Side-chain substitutions in an antibody Fv against a Sphingobacterium DUF1883 protein

The starting design is an antibody Fv modelled against a DUF1883 domain-containing protein from Sphingobacterium, where it sits across a largely helical surface and the neighboring loops. All structures and binding outcomes here are computational predictions, not measurements.

Target sequence: MCSLRTLSQIGETLVTQAACCGVIHIWHNNLILRLSITGLRNFSKFLNGILFEADCVEFPSGEWKVIIDTPSPEIRFAMEQNEFSDFKHAVQQALLMHEVYVIMEN

Starting design: VH: EVQLVQSGAEVKKPGASVKVSCKASGYKSTINILYWVRQAPGQGLEWIGEIVTDIRKTNFNEKFKSRATLTVDTSTSTAYLELSSLRSEDTAVYYCARFPPSDYWGQGTLVTVSS VL: DIQMTQSPSSLSASVGDRVTITCKASQNLIFGLAWFQQKPGKAPKGLIYSTHNLHSGVPSRFSGSGSGTDFTLTISSLQPEDFATYYCQQWSSDFWTFGQGTKVEIK

Predicted structure:
């Protein structure tokens, strides 16, 4: 029914948009996060506010990760520094590409 | 471990401008997104605007958009709120805070506007 | 614009009481809201972000719940240092709004 278009792909993160309804899917490893475009803007703002060095926590295994909330209170991401950097950039690029498509489709 | 230290109290006349500073200090003093809030005497909190410090993108409460300017000096880790065309209603304590809604707030800066 | 309505505007409680403060948004909040504590003459202090998450160093007696338009801050057993004014705040759009505040006073 609805075709998907790629907004960004960086590392293990792919961001797509359904052309007919505008729903955003963030494909990250084994998880798919569904957002509206407004939800994606809010999520991007949240990610931009995270500073890895200030906000990371030590896991029992000794790894340092940031915890990233989702709209579902039962599900949160835990990302190491490089994974977080790629994820944040994928979301940022997706917003930019959304704006490009909006302009082109006038 | 991050502290937000604001400039001291100011007394201004109507029509003047004020510039409040907010310096991040501590072990890691990077500010990603900083927002500004004010509180008039006996009143609640009111959002003024925000700045994404690395790209200097700003967003404002419509009420303040024509009179407020947010800037940042990354070399000193200091952010600034400038509010022009001051009125007596602008008398308030002005706060800076780190986003996401932060456990780090500046100590506040009292700005008094009186003739 | 999103309006935030807190209730009650004030309440009186005793040490050890369970206190519940509510905040209603005029629109659904996708990523929820934040809760702040403020004592007289002091800057606000963040308690909870994204509806449920305690800021570092915040006691576990504080909890947040809710979704959509209806949100709750709960203090499970009120302590002497918890007498303060509490604010909710939404951040899920291009603009920020605070609730009008709830003053928690000693009974």
């Amino acid at each position: 029914m609805c075709s998907l278009r790629t907004l960004s792909q960086i590392g293990e993160t792919l961001v797509t948009q359904a052309a007919c309804c505008g729903v955003i899917h963030i494909w990250h490893n084994n998880l798919i996060l569904r957002l509206s475009i407004t939800g994606l803007r809010n999520f991007s703002k949240f990610l931009n506010g995270i500073l890895f060095e200030a906000d990371c926590v030590e896991f029992p295994s000794g790894e340092w990760k940031v915890i990233i909330d989702t709209p579902s209170p039962e599900i949160r991401f835990a990302m190491e520094q490089n994974e977080f950097s790629d994820f944040k950039h994928a979301v940022q690029q997706a917003l930019l590409m959304h704006e490009v498509y909006v302009i082109m489709e006038n | 471990e991050v502290q937000l230290v604001q400039s001291g109290a100011e007394v201004k006349k109507p029509g003047a401008s004020v510039k409040v500073s907010c310096k991040a200090s501590g072990y890691k003093s990077t500010i990603n997104i900083l927002y500004w809030v004010r509180q008039a005497p006996g009143q609640g909190l009111e959002w003024i605007g925000e700045i994404v410090t690395d790209i200097r993108k700003t967003n404002f409460n419509e009420k303040f958009k024509s009179r407020a300017t947010l800037t940042v000096d990354t070399s000193t880790s200091t952010a600034y709120l400038e509010l022009s065309s001051l009125r007596s209603e602008d008398t308030a304590v002005y706060y800076c805070a780190r986003f996401p809604p932060s456990d780090y707030w500046g100590q506040g800066t009292l700005v008094t506007v009186s003739s | 614009d999103i309006q935030m309505t807190q209730s009650p505007s004030s309440l009186s409680a005793s040490v050890g009481d369970r206190v519940t403060i509510t905040c209603k948004a005029s629109q659904n909040l996708i990523f929820g809201l934040a809760w702040f504590q403020q004592k007289p003459g002091k800057a606000p202090k963040g308690l909870i972000y994204s509806t449920h998450n305690l800021h570092s160093g915040v006691p576990s007696r504080f909890s947040g719940s809710g979704s959509g338009t209806d949100f709750t801050l709960t203090i499970s057993s009120l302590q002497p240092e918890d007498f303060a004014t509490y604010y909710c705040q939404q951040w899920s759009s291009d603009f920020w709004t605070f609730g009008q505040g709830t003053k928690v006073e000693i009974k």

Binder residues are marked HC (heavy chain) or LC (light chain) and numbered sequentially along each chain; residues without a prefix belong to the target.

At the center of the interface, HC F99, HC P100 and LC W91 gather around F46. HC E50 forms a salt bridge with K45, and HC R98 forms another with D55. CDR-H1 runs along N48 to L51 and reaches E53. On the other side, LC F31 lies among G39, N42, F43, T70 and P71, while CDR-L2 hydrogen-bonds to D69. Each trial is made on the best design so far, called the baseline.

Trial 1. HC N32Y, LC H52S and LC S92D are made together. HC N32, in CDR-H1, touches G49 and L51 and hydrogen-bonds to the I50 backbone; LC H52, in CDR-L2, rests against P73; and the backbone of LC S92, in CDR-L3, bonds to N42. The variant ranks far lower and is discarded. It cannot be placed on the target with confidence, so there are no new contacts to interpret, and no single substitution can be blamed.

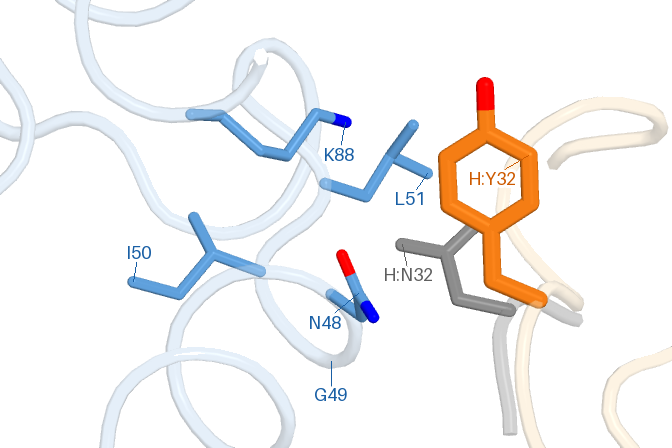
HC N32Y, laid onto the earlier design's pose near N48, G49, I50 and L51, with the old side chain gray, the new one orange and target residues blue. Each close-up shows one of several predicted models, with close polar atoms joined by dashes; some don't hold up in repeat predictions, and the text doesn't count them.

Trial 2. LC S93N changes a CDR-L3 serine that makes a backbone hydrogen bond to K45. The substitution is predicted to strengthen binding and enters the baseline. The backbone bond now goes to N42, while HC K28 loses its bond to E53 and HC T30 leaves L51. Asparagine may settle the loop differently against the helix, although the contacts alone do not explain the gain.

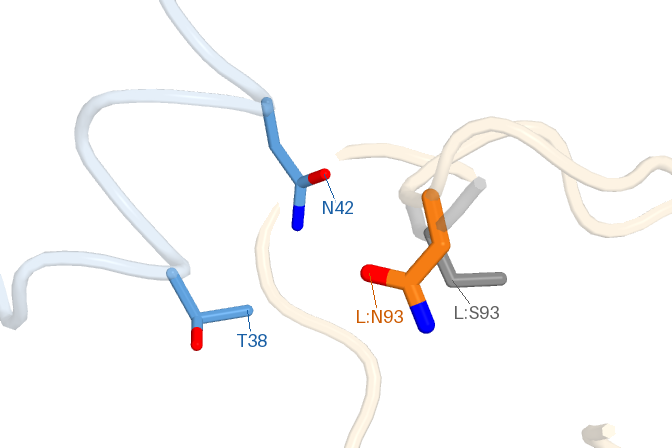
LC S93N, with target residues T38 and N42.

Trial 3. LC N53S shortens a CDR-L2 side chain that hydrogen-bonds to D69. Predicted binding is weaker, and the baseline stands. Serine keeps the bond to D69, so the larger differences lie elsewhere. HC P101 and LC Y49 gain contact with F46, but the HC R98 salt bridge to D55 disappears, as do the HC N32 bond to the N48 backbone and the HC F99 contact with K45. These distant losses may account for the result.

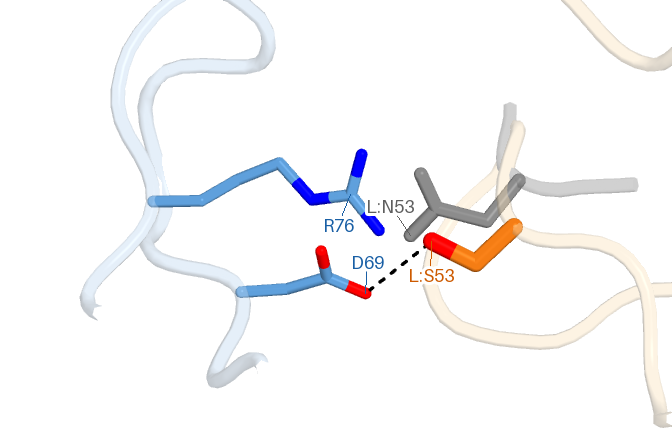
LC N53S, with target residues D69 and R76.

Trial 4. LC F31Y adds a hydroxyl to the CDR-L1 ring that nestles among L35, G39, N42, F43, T70 and P71. The change is computed to be strongly unfavorable and is dropped. No reliable binding arrangement emerges. Plausibly, this mostly nonpolar pocket offers too little room for the hydroxyl, or no good partner to repay the cost of burying it.

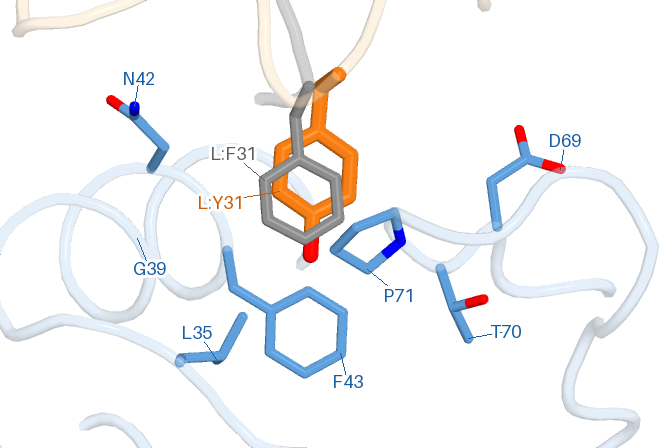
LC F31Y, with target residues including L35, F43, T70 and P71.

Trial 5. HC V52D, HC D103R and LC N53S are combined. Neither HC V52 in CDR-H2 nor HC D103 in CDR-H3 has a persistent target contact, while LC N53 bonds to D69. The combination ranks higher, and all three substitutions join the baseline. The new side chains do little directly: HC D52 grazes N48, LC S53 grazes D69 and R76, and HC R103 makes no lasting contact.

Elsewhere, however, HC D54 gains a salt bridge with K88, HC S29 bonds to E53 and HC Y27 meets A54. Since LC N53S alone was unfavorable, the benefit probably involves the heavy-chain substitutions, perhaps through loop positioning, but neither can be credited individually.

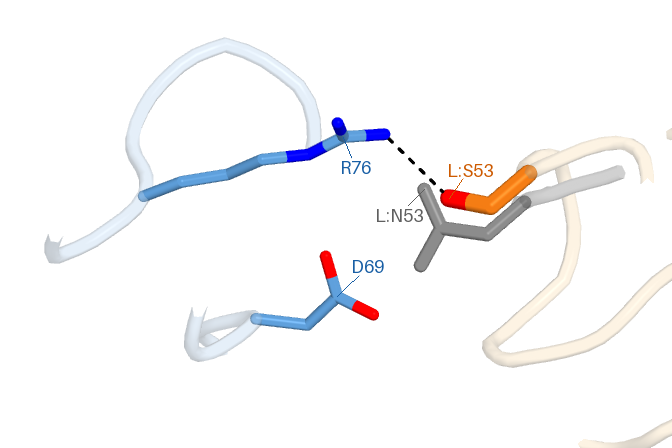
LC N53S, with target residues D69 and R76.

Trial 6. HC I31E, HC T53A and HC R98Q are introduced at once. HC I31, in CDR-H1, lies against L51; HC T53, in CDR-H2, has no regular partner; and HC R98, in CDR-H3, both pairs with D55 and hydrogen-bonds to the G49 backbone. Predicted binding is much weaker, so the set is rejected. The model finds no trustworthy placement. Losing the arginine's charge and putting an acid beside a leucine are both possible causes, which this trial cannot separate.

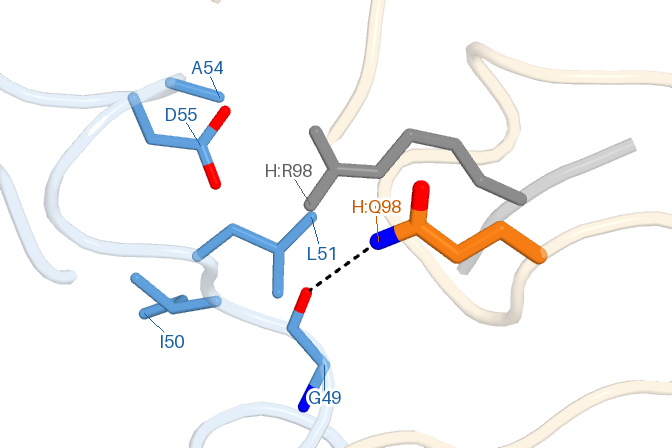
HC R98Q, with target residues G49, I50, L51, A54 and D55.

Trial 7. HC R98Q is now made alone, replacing the partner of D55 and the G49 backbone with a neutral amide. It ranks far lower, leaving the baseline unchanged. Glutamine only brushes L51, and CDR-H1 loses the HC Y27 contact with A54 and the HC S29 bond to E53. HC R103 takes up a salt bridge with D55 and LC Y49 reaches F46, without making good the loss. Arginine's length and charge appear to matter at this particular position, and its removal could be enough to explain trial 6.

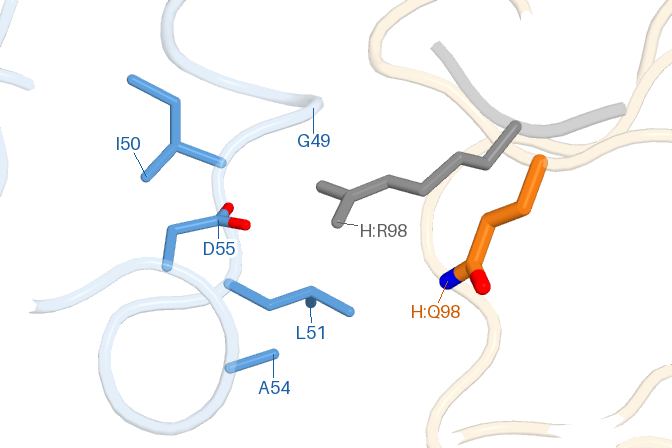
HC R98Q, with target residues G49, L51 and D55 among those drawn.

Trial 8. LC F31Y is repeated on the current baseline, where the phenylalanine still touches L35, G39, N42, F43, T70 and P71. The substitution is predicted to weaken binding and is not kept. This time the complex can be interpreted: tyrosine retains F43 and P71 and adds F46, but gives up L35, G39, N42 and T70. LC W91 also loses N42, and HC S29 its bond to E53. The ring appears to shift to accommodate its hydroxyl, consistent with a pocket that fits phenylalanine closely.

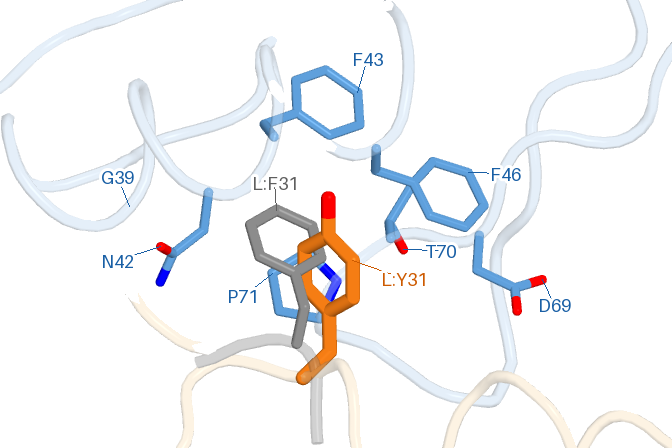
LC F31Y, with target residues including F43, F46, T70 and P71.

Trial 9. HC D52G removes a CDR-H2 side chain that makes only glancing contact with N48. The variant ranks lower, and aspartate stays. Glycine has no consistent contact, and both the HC D54 salt bridge to K88 and the HC S29 bond to E53 are lost. HC D52 may therefore act indirectly, holding the loop so that its neighbor can reach K88, whereas glycine allows the backbone more freedom.

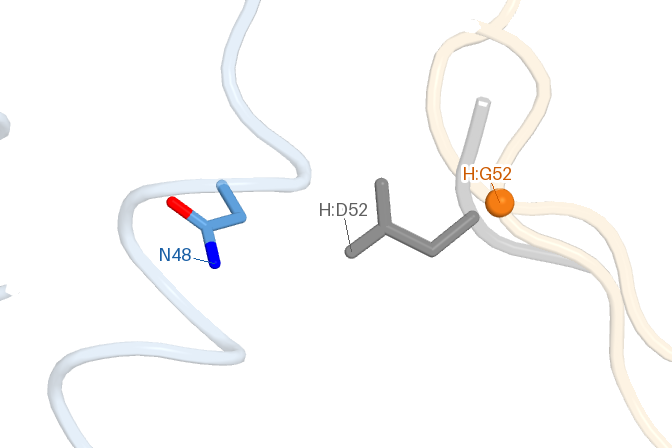
HC D52G, with target residue N48.

Trial 10. HC R98G deletes the side chain that engages D55 and the G49 backbone. This is computed to be highly unfavorable, and arginine is retained. Glycine holds no contact, and the Fv shifts on the target. HC R103 again pairs with D55, and HC N32 and LC S92 gain contacts, but HC Y27, HC S29 and HC I33 lose theirs with A54, E53 and N48, respectively. As with glutamine, a salt bridge from another position seems unable to replace the anchoring that HC R98 supplies.

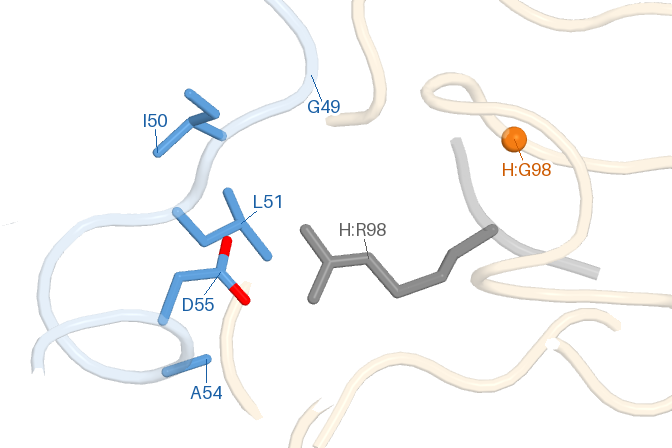
HC R98G, with target residues G49, I50, L51, A54 and D55.

Trial 11. HC I33L, HC F99L and LC S50H are made together. HC I33, in CDR-H1, lies against N48 and G49; HC F99, in CDR-H3, covers K45 and F46; and LC S50, in CDR-L2, touches and hydrogen-bonds to D69. Predicted binding is weaker, and none is carried forward. LC H50 preserves the D69 interactions, but HC L33 keeps only N48, and HC L99 merely skims K45 and G49. The salt bridges to D55 and K88 also go, although HC R98 finds L51 and the N48 backbone. Losing an aromatic face beside F46 is a plausible cause, but the substitutions are not separated.

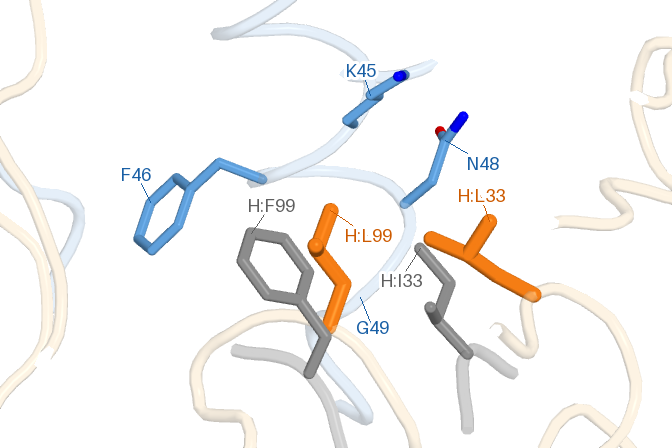
HC I33L and HC F99L, with target residues K45, F46, N48 and G49.

Trial 12. LC W96S replaces a bulky CDR-L3 tryptophan, which leans against K45, with a small polar residue. The variant ranks higher and becomes the baseline. Serine has no sustained target contact, and LC D94 loses a salt bridge with K45. In exchange, the LC S92 backbone bonds to K45 and LC N93 meets R41. Removing the large ring may let the rest of the loop fit the helix better, even though the position itself gives up contact.

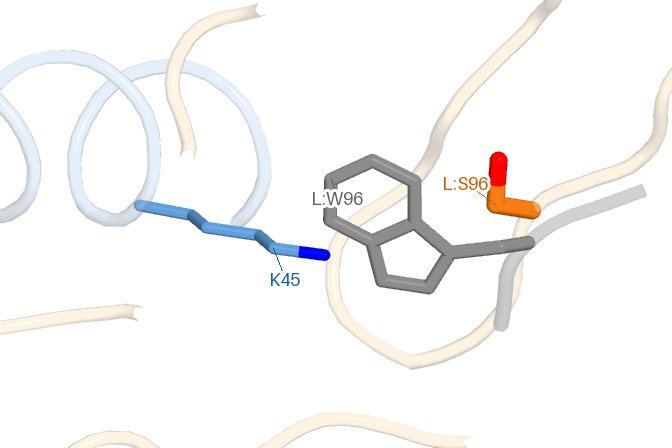
LC W96S, with target residue K45.

Trial 13. LC I30T puts a smaller, more polar side chain in CDR-L1, where isoleucine rests on G39. The substitution is predicted to weaken binding and is set aside. Threonine makes only faint contact with G39, N42 and P71. LC F31 gains F46, while the distant HC D54 loses its salt bridge with K88 and a hydrogen bond to Q92. Because glycine leaves the helix surface exposed, a larger nonpolar side chain probably covers it better.

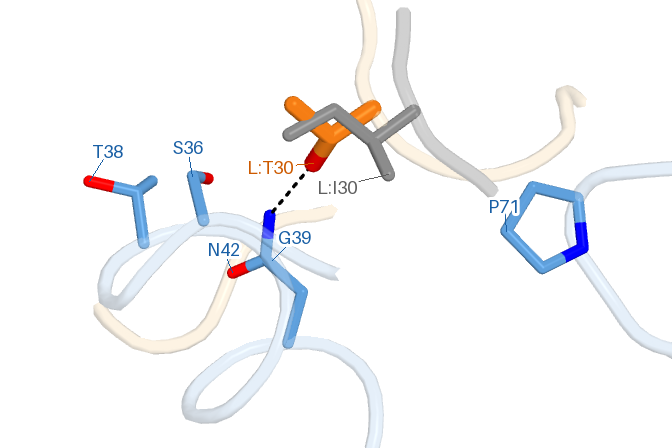
LC I30T, with target residues S36, T38, G39, N42 and P71.

Trial 14. LC I30D places a negative charge at the same position against G39. It ranks lower, so isoleucine remains. Aspartate keeps the G39 contact and adds hydrogen bonds to S36 and the G39 backbone, but HC D54 loses Q92 and HC P100 loses I50. The new bonds may not repay the cost of stripping water from a carboxylate. Together with threonine, this suggests a preference for a hydrophobic residue here.

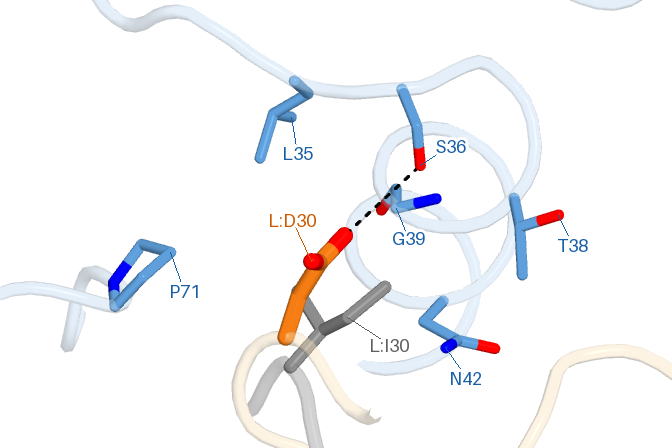
LC I30D, with target residues including S36, G39 and N42.

Trial 15. HC R98Q is tested on the baseline that now carries LC W96S, where arginine still bonds to D55 and the G49 backbone. The change is computed to be unfavorable and is not adopted. Glutamine again has only a light touch on L51. HC K28 gains contact with E53, but HC P100 leaves I50 and LC W91 leaves N42. The penalty is smaller than in trial 7, yet the likely reason is the same: a shorter, neutral side chain cannot reproduce arginine's interactions.

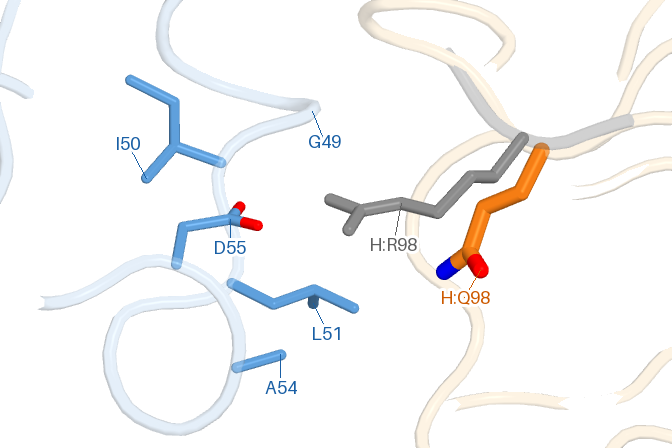
HC R98Q, with target residues including G49, L51 and D55.

Trial 16. HC I31E, LC F31Y and LC H55E are combined. HC I31 now just grazes L51; LC F31 sits against L35, F43, T70 and P71; and LC H55, in CDR-L2, has no stable contact. Predicted binding is far weaker, and the baseline is kept. HC E31 brushes N48 and L51, LC E55 finds no partner, and LC Y31 again trades L35 for F46. LC N93 gains a backbone bond to K45, but the links of HC D54 to Q92, HC P100 to I50 and LC W91 to N42 are lost. Tyrosine probably contributes, given its earlier results, though the glutamates may add to the penalty.

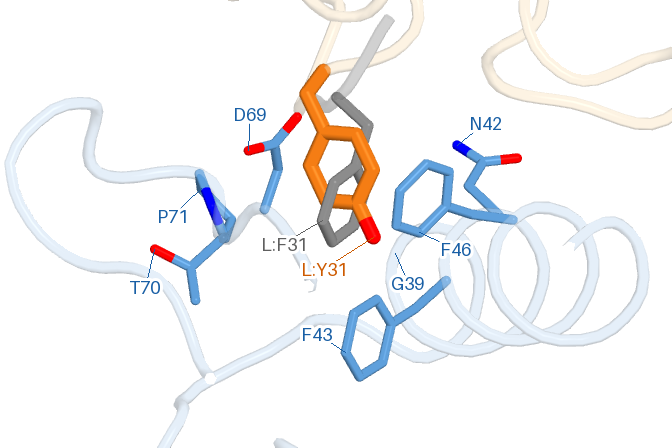
LC F31Y, with target residues including F43, F46, T70 and P71.

The best design overall comes from trial 12 and carries HC V52D, HC D103R, LC N53S, LC S93N and LC W96S. It ranks far higher than the starting design, and its interface is predicted with confidence.

Final design: VH: EVQLVQSGAEVKKPGASVKVSCKASGYKSTINILYWVRQAPGQGLEWIGEIDTDIRKTNFNEKFKSRATLTVDTSTSTAYLELSSLRSEDTAVYYCARFPPSRYWGQGTLVTVSS VL: DIQMTQSPSSLSASVGDRVTITCKASQNLIFGLAWFQQKPGKAPKGLIYSTHSLHSGVPSRFSGSGSGTDFTLTISSLQPEDFATYYCQQWSNDFSTFGQGTKVEIK

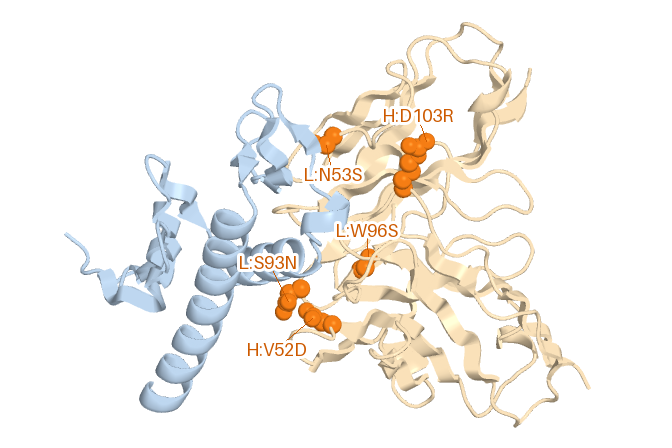
The whole final complex, with the target pale blue, the binder pale orange and the side chains that differ from the start shown as orange spheres.

The predictions favor a binder with nonpolar contacts around F43 and F46 and well-placed charges around them. The clearest preferences are for arginine at HC 98, reaching D55 and the G49 backbone, and phenylalanine at LC 31, filling the pocket of L35, F43, T70 and P71. Isoleucine at LC 30 suits the surface at G39. HC F99, HC P100 and LC W91 surround F46, while HC E50 pairs with K45 and LC S50 bonds to D69, although none of these was tested alone.

The supporting loops also count. Aspartate is favored over glycine at HC 52, apparently helping HC D54 reach K88, and the best design has HC S29 bonded to E53. In CDR-L3, asparagine at LC 93 and a small serine at LC 96 are favored, with the loop lying along R41, N42 and K45.

The changes to avoid, by these predictions, are a shorter, neutral residue at HC 98, a hydroxyl on the LC 31 ring, and threonine or aspartate at LC 30. A new hydrogen bond or a replacement salt bridge does not by itself improve predicted binding, so each substitution is best judged by what happens across the whole interface.